Client: The target is the molybdopterin synthase sulfur carrier subunit from an Acidobacteriota bacterium.

Target sequence: MATDIVVEIVLFARIREVCDHKGHISVQVTDGARPVECFEVLCERFPGVRQFRSTLAVAVNEEYSDWEHVLCAGDVLSFIPPVSGG

Starting nanobody, numbered sequentially: EVQLLESGGGLVQPGGSLRLSCAASGRIGSNWIMGWFRQAPGKGREFVATITWSEGSTYYGDSVKGRFTISRDNSKNTAYLQMNSLRAEDTAVYYCAAFVDEPTDSGQYRLRYYWGQGTQVTVSS

Folding the sequences together gives this model.
């Protein structure tokens, strides 16, 4: 049987701005889910986040990762927008 | 480099209260998020509460809403977790955490996660 897990998303920079300035969101996803599934849940709640999809990096816990990383309950996920240069 | 130092754990009866403290070394920046996670024996890490440093916005795990309160004191570089109406299922090691977007030497920013060593909370008759 598939079970749900809860993943914690911490939000910084412009991502926080389009999420009502929230610093933290918990999302419920199916066990075995990846950052892409968490991102879709976030977009359902905050549609403005989708504009960043192609430019965001992913970090899981303490490491930069990718959109295919398999998540565990209690993992801390962040979507990192690019830093603008001059 | 930032270090987080937890205190306030201990043994308490069901229905009792404890207050955890997490003192950070050095100055906490405005973009910090601080909070608490816990891990009970044989279980994965569970989110408890977070607070944004500059705005004071709080977020709580469902299992602790209405019983726990997170706060911060800027003058002491310290976050607090007031735990009321404690239950046996709250027994765990509680870890302070900080999530920080730090500047680098090149003028860019790097996400950093800081974790304390943990403090034991035991709720037992």
């Amino acid at each position: 049987m598939a079970t749900d897990i809860v993943v914690e998303i911490v939000l910084f920079a412009r991502i926080r701005e389009v999420c009502d300035h929230k610093g933290h969101i918990s999302v419920q996803v199916t066990d075995g889910a990846r950052p892409v599934e968490c991102f879709e849940v976030l977009c359902e709640r905050f549609p403005g986040v989708r504009q960043f999809r192609s430019t965001l990096a992913v970090a899981v816990n303490e490491e930069y990762s990718d959109w295919e990383h398999v998540l565990c309950a209690g993992d801390v996920l962040s979507f990192i927008p690019p830093v603008s240069g001059g | 480099e930032v270090q987080l130092l937890e205190s306030g754990g201990g043994l308490v009866q069901p229905g009792g209260s404890l207050r955890l403290s997490c003192a950070a070394s050095g100055r906490i920046g405005s973009n910090w998020i601080m909070g608490w996670f816990r891990q009970a024996p044989g279980k994965g890490r569970e989110f408890v509460a977070t607070i944004t440093w500059s705005e004071g916005s709080t977020y709580y795990g469902d299992s602790v809403k209405g019983r726990f309160t997170i706060s911060r004191d800027n003058s002491k570089n310290t976050a607090y977790l007031q735990m009321n109406s404690l239950r046996a299922e709250d027994t765990a090691v509680y870890y302070c955490a900080a999530f920080v977007d730090e500047p680098t030497d090149s003028g860019q920013y790097r996400l950093r996660y800081y974790w304390g060593q943990g403090t034991q909370v035991t709720v037992s008759s």

Consultant: The structures here are computed, so every effect on binding is a prediction, not a measurement.

Client: The first mutant changes the binder's CDR3: tyrosine 109 to isoleucine, leucine 111 to valine and tyrosine 113 to asparagine. On the target, Tyr109 grazes Val83, Leu111 rests on Phe12 and Ile80, and Tyr113 contacts Asn61, Glu62 and Val76. What happens?

Consultant: The set is predicted to be advantageous and becomes the current lead. Ile109 and Asn113 form backbone hydrogen bonds with target Tyr64 and Glu62, while Val111 adds packing against target Glu62 and Ser78. Smaller side chains may let the loop settle closer, though no single change can take the credit.

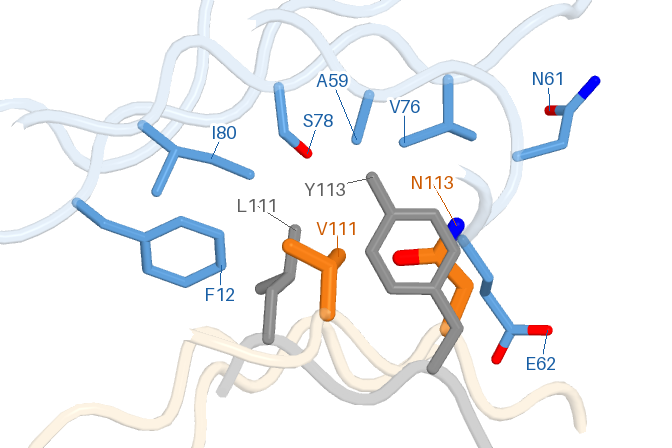
Leucine 111 to valine and tyrosine 113 to asparagine near target Phe12, Glu62 and Ile80, with old side chains gray, new ones orange and target residues blue. Here and below, any dashes link polar atoms that lie close in one sampled model; the text follows the consensus of the predictions, so the two can differ.

Client: What about glutamate 55 to glycine in CDR2? The glutamate only brushes target His21.

Consultant: It is predicted to bind worse than the current lead. Gly55 makes no steady target contact. So little contact is lost that added loop flexibility may be the explanation.

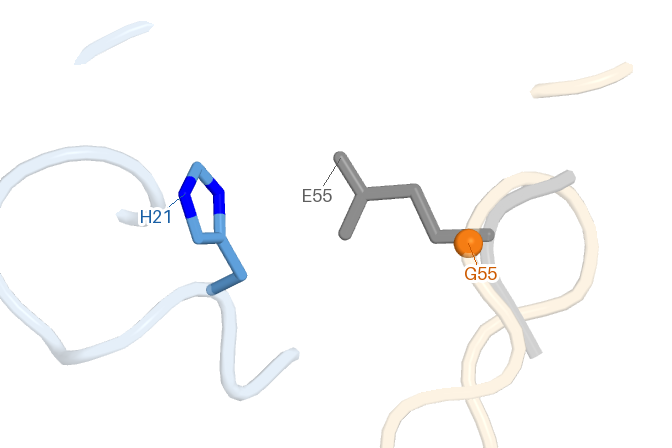
Glutamate 55 to glycine beside target His21.

Client: Take threonine 50 to histidine in CDR2, with aspartate 101 to phenylalanine and valine 111 to isoleucine. Thr50 lies against target His24, Asp101 against target Phe12, and Val111 against target Phe12, Glu62, Ser78 and Ile80.

Consultant: Together they are predicted to be very damaging, and no reliable binding arrangement emerges. All three enlarge residues already in contact, so crowding is plausible.

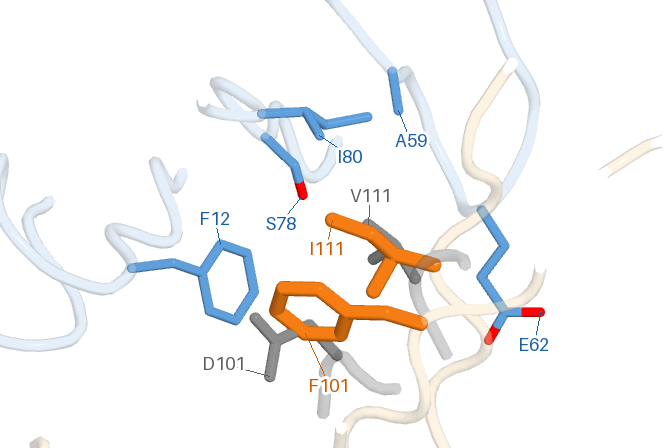
Valine 111 to isoleucine and aspartate 101 to phenylalanine near target Phe12 and Ile80.

Client: And isoleucine 109 to tyrosine, valine 111 to isoleucine and asparagine 113 to tyrosine? These residues currently meet target Tyr64, Ile80 and Glu62, among others.

Consultant: This mutant is predicted to bind worse. Tyr113 gains a hydrogen bond to target Ser78, but both backbone bonds disappear, and Ile111 touches only target Phe12 and Ile80. That fits the idea that bulk holds this loop away.

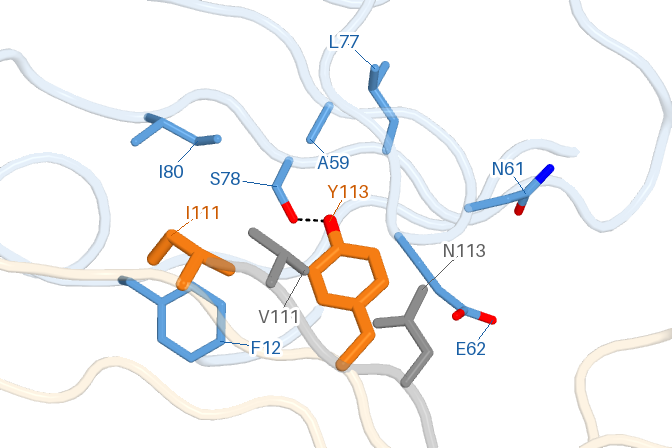
Asparagine 113 to tyrosine and valine 111 to isoleucine near target Phe12, Glu62 and Ser78.

Client: In CDR1, Ile33 sits against target Phe12 and Gly23. How does isoleucine 33 to valine fare?

Consultant: It is predicted to bind better, making it the current lead. Val33 keeps only the Gly23 contact, but binder Asn31 gains a backbone hydrogen bond with target Arg16, and binder Ser57 bonds to the backbone of target His21. Removing one carbon may let both loops approach more closely.

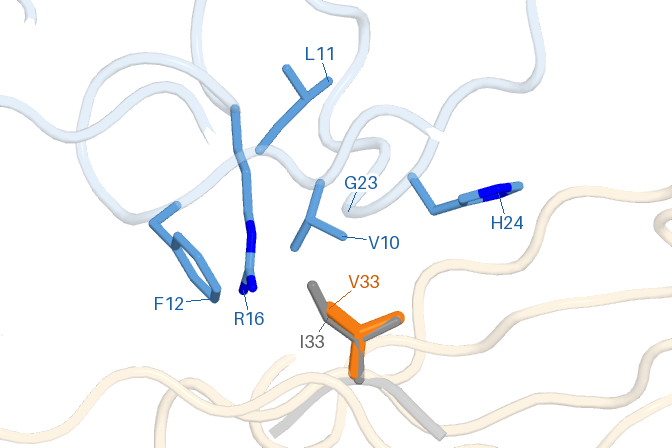
Isoleucine 33 to valine near target Phe12, Arg16 and Gly23.

Client: Suppose we combine serine 57 to arginine with asparagine 113 to glycine. Ser57 has that bond to target His21, while Asn113 contacts target Glu62 and Val76.

Consultant: The pair is predicted to bind far worse, with no convincing complex. Arginine may be too long to replace the serine's bond, and glycine removes packing and loosens CDR3. Either could be responsible.

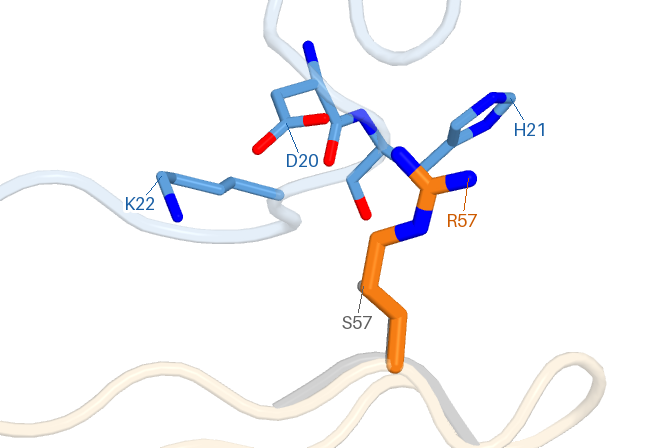
Serine 57 to arginine, overlaid on the lead's pose near target His21.

Client: Phe99 in CDR3 covers target Val10 and Val76. What does phenylalanine 99 to isoleucine do?

Consultant: The prediction is that it is severely damaging, leaving the binder without a dependable position. Isoleucine is still hydrophobic, but it probably cannot span both valines as a flat ring does.

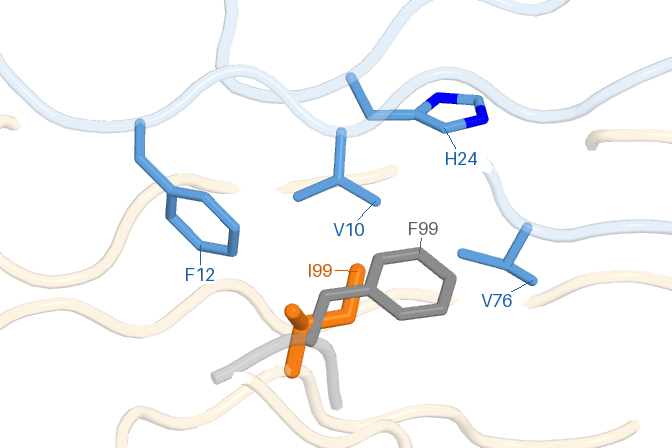
Phenylalanine 99 to isoleucine, overlaid on the lead's pose near target Val10 and Val76.

Client: How about tryptophan 32 to tyrosine in CDR1, where the tryptophan skims target Arg16?

Consultant: Binding is predicted to be worse. Tyr32 also skims Arg16, but neighboring binder Asn31 trades its backbone bond with that arginine for a different hydrogen bond. The larger ring may help hold the loop's shape.

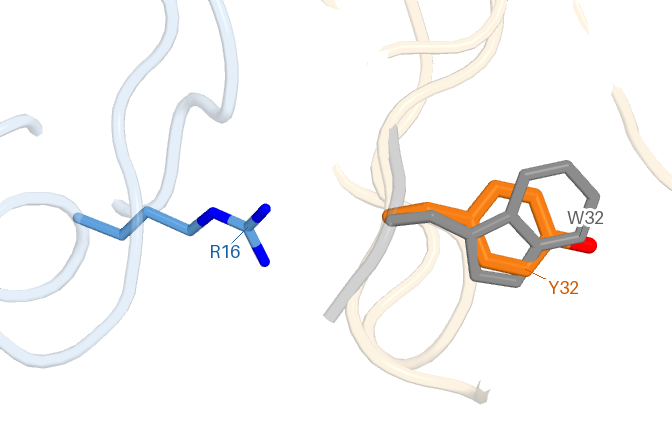
Tryptophan 32 to tyrosine beside target Arg16.

Client: Val33 rests on target Gly23. What follows from valine 33 to serine?

Consultant: That is predicted to be highly damaging, and the model finds no trustworthy fit. Since isoleucine and valine both give a defined complex, this position seems to need a nonpolar side chain, with valine the better size.

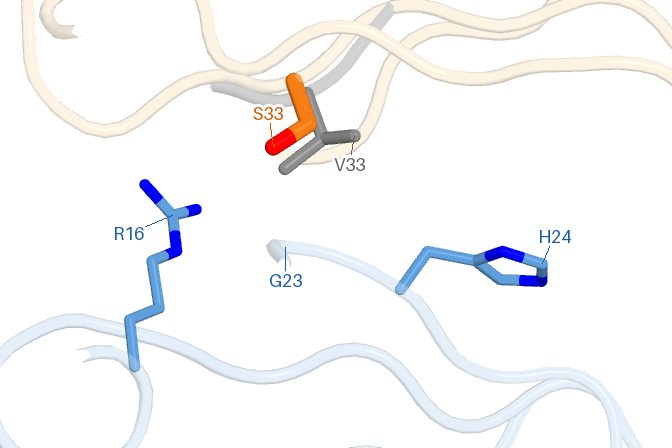
Valine 33 to serine, overlaid on the lead's pose near target Gly23.

Client: And valine 111 to histidine? In the current lead, the valine nestles against target Glu62, Ser78 and Ile80.

Consultant: Much worse binding is predicted, without a credible docking arrangement. A polar ring is probably too bulky for the space valine fills.

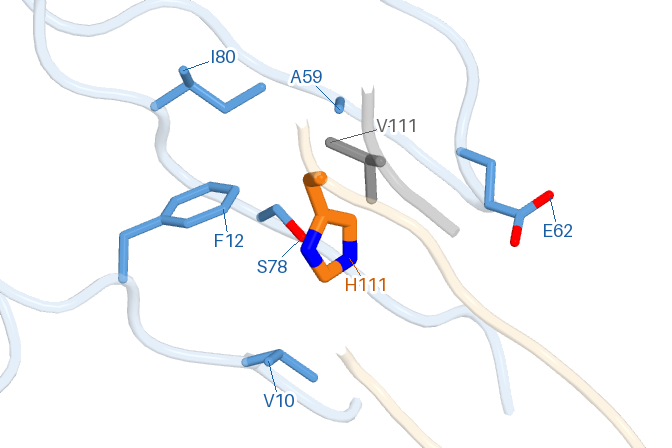
Valine 111 to histidine near target Glu62, Ser78 and Ile80.

Client: Consider threonine 52 to phenylalanine plus glutamate 55 to aspartate, both in CDR2. Thr52 leans on target Arg16, and Glu55 is at the edge of target His21.

Consultant: This mutant is predicted to bind far worse, and its placement is uncertain. A large ring could crowd Arg16, but the shortened acid may also contribute.

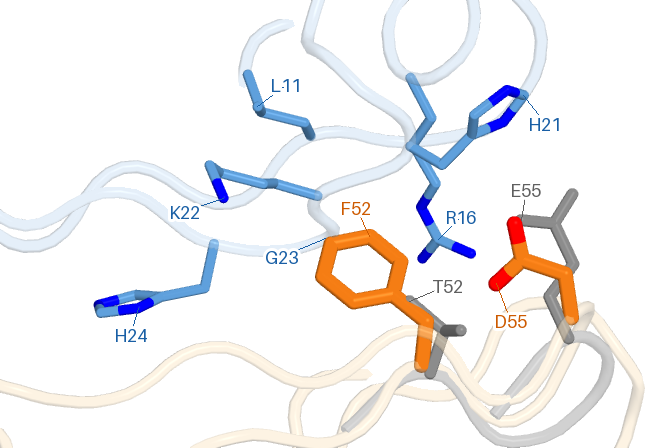
Threonine 52 to phenylalanine and glutamate 55 to aspartate, overlaid on the lead's pose near target Arg16 and His21.

Client: What of phenylalanine 99 to threonine, at the contact with target Val10 and Val76?

Consultant: It is predicted to be strongly damaging, with no well-defined complex. Threonine and isoleucine differ in polarity yet fare alike, which points to the missing ring.

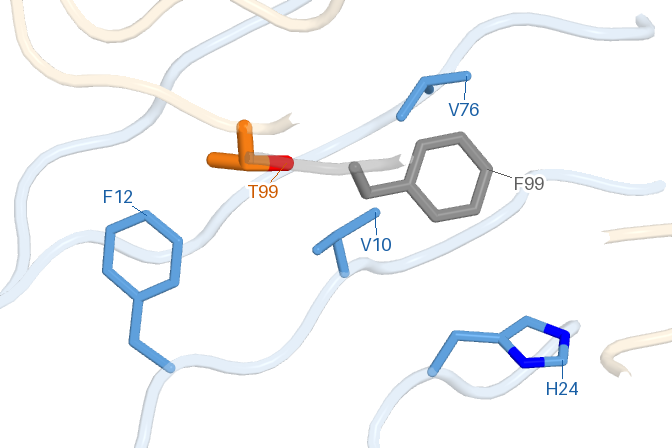
Phenylalanine 99 to threonine near target Val10 and Val76.

Client: Another mutant pairs asparagine 31 to leucine with tyrosine 59 to tryptophan. Asn31 has its backbone bond with target Arg16, and Tyr59 in CDR2 lies along target Lys22, His24 and Ile25.

Consultant: These are predicted to bind much worse, and no clear pose results. Tryptophan may not fit the tyrosine's place, or leucine may disturb CDR1. Their effects cannot be separated.

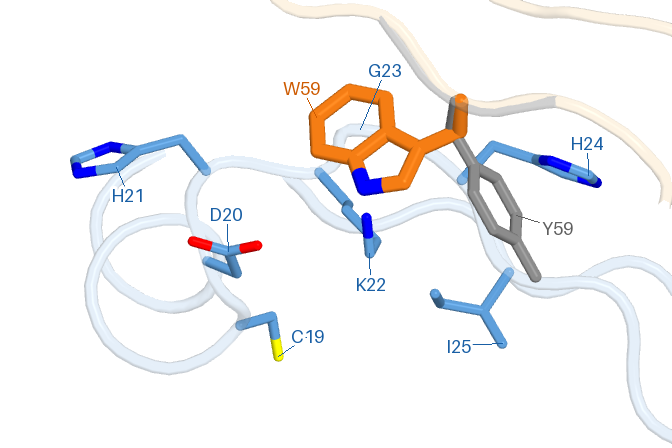
Tyrosine 59 to tryptophan, overlaid on the lead's pose near target Lys22, His24 and Ile25.

Client: What if glutamate 55 to glycine accompanies valine 111 to proline? Glu55 is near target His21, and Val111 contacts target Glu62, Ser78 and Ile80.

Consultant: The combination is predicted to be very damaging and yields no reliable pose. Glycine alone costs less, so proline probably adds harm, perhaps by bending the CDR3 backbone between its two hydrogen bonds.

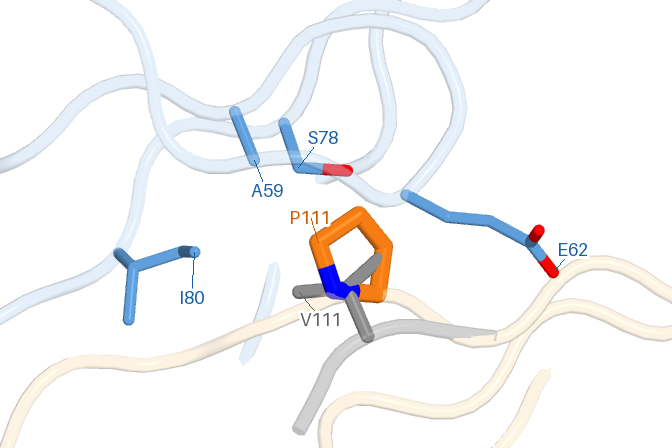
Valine 111 to proline, overlaid on the lead's pose near target Glu62, Ser78 and Ile80.

Client: How about serine 57 to alanine, glycine 107 to leucine and arginine 112 to lysine? Ser57 bonds to target His21. In CDR3, Gly107 lightly touches target Val83 and Gly86, and Arg112 grazes target Glu62.

Consultant: Predicted binding is far worse, with no convincing placement. Alanine lacks serine's bonding hydroxyl, and leucine may obstruct a turn that needs glycine, but no change is isolated.

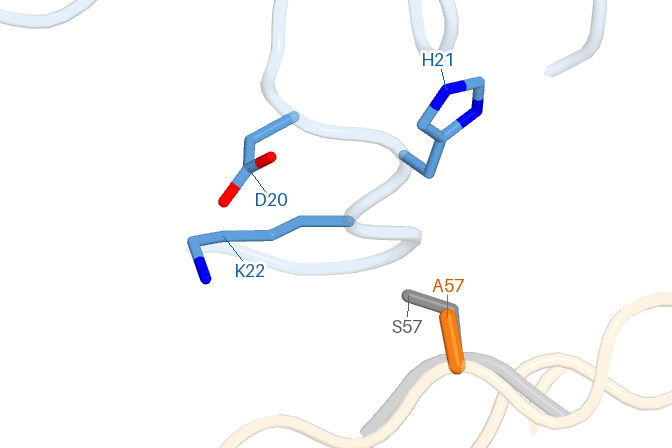
Serine 57 to alanine, overlaid on the lead's pose near target His21.

Client: Take isoleucine 109 to arginine, valine 111 to leucine and asparagine 113 to arginine. On the target, Ile109 contacts Tyr64, Ile80 and Val83, Val111 contacts Glu62, Ser78 and Ile80, and Asn113 contacts Glu62 and Val76.

Consultant: The trio is predicted to bind far worse. Arg113 forms a salt bridge with target Glu62, both backbone bonds survive, and Leu111 meets target Phe12, Ala59 and Ser78. However, these positions no longer pack against target Val76, Ile80 or Val83, and binder Ser57 loses target His21. The new charge pair apparently cannot make up for that.

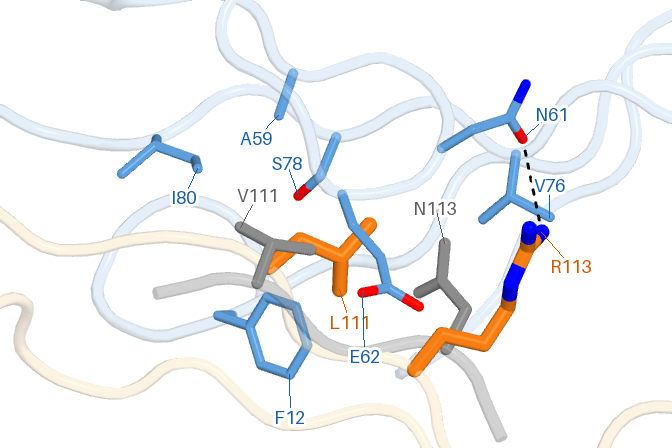
Valine 111 to leucine and asparagine 113 to arginine near target Phe12, Glu62 and Ile80.

Client: And phenylalanine 99 to tyrosine with valine 100 to alanine? Phe99 covers target Val10 and Val76, while Val100 hardly reaches target Phe12.

Consultant: The pair is predicted to be advantageous and becomes the current lead. Tyr99 keeps both valines and adds target His24, Ala100 still only brushes Phe12, and binder Tyr59 gains a hydrogen bond to the backbone of target Ser26. Keeping the ring while extending its reach may help, though the alanine could matter too.

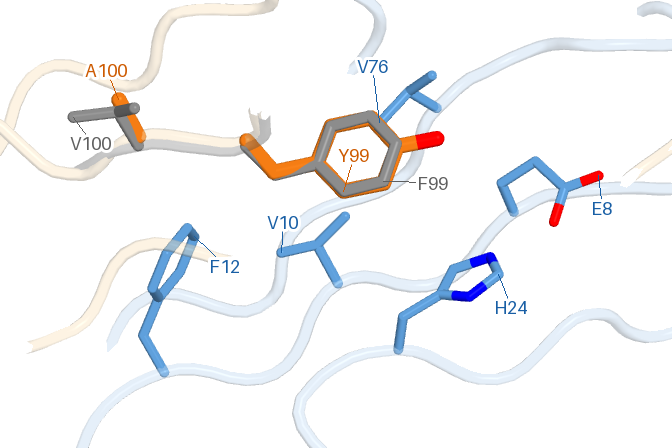
Phenylalanine 99 to tyrosine and valine 100 to alanine near target Val10, Phe12, His24 and Val76.

Client: Which design is best overall?

Consultant: That last mutant, which carries Val33, Tyr99, Ala100, Ile109, Val111 and Asn113. It is predicted to bind far better than the start, with moderate confidence in the modelled interface.

Final sequence: EVQLLESGGGLVQPGGSLRLSCAASGRIGSNWVMGWFRQAPGKGREFVATITWSEGSTYYGDSVKGRFTISRDNSKNTAYLQMNSLRAEDTAVYYCAAYADEPTDSGQIRVRNYWGQGTQVTVSS

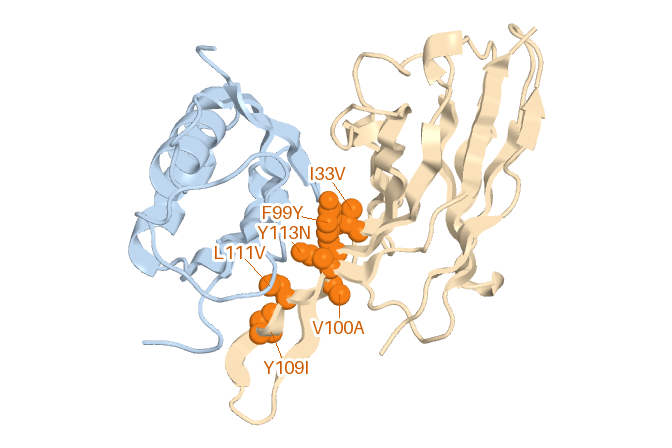
The whole final complex, with the target pale blue, the binder pale orange and side chains differing from the start as orange spheres.

Client: So what does this target want from a binder?

Consultant: The predictions favor an aromatic ring at binder position 99 over target Val10 and Val76, and a small nonpolar valine at 33 against target Gly23. They favor the compact CDR3 set of Ile109, Val111 and Asn113, which packs against target Val76, Ile80 and Val83 and makes backbone bonds with target Tyr64 and Glu62.

Around these, the favored design keeps hydrogen bonds from binder Asn31, Thr50, Ser57 and Tyr59 to target Arg16, His24, His21 and Ser26, respectively, although those binder positions are only changed in combinations. Binder Trp32 and Glu55 also seem worth keeping despite their light contacts.

The predictions argue against losing the ring at 99, serine at 33, histidine or proline at 111, and combinations that add bulk at 109, 111 and 113, even when they supply a salt bridge.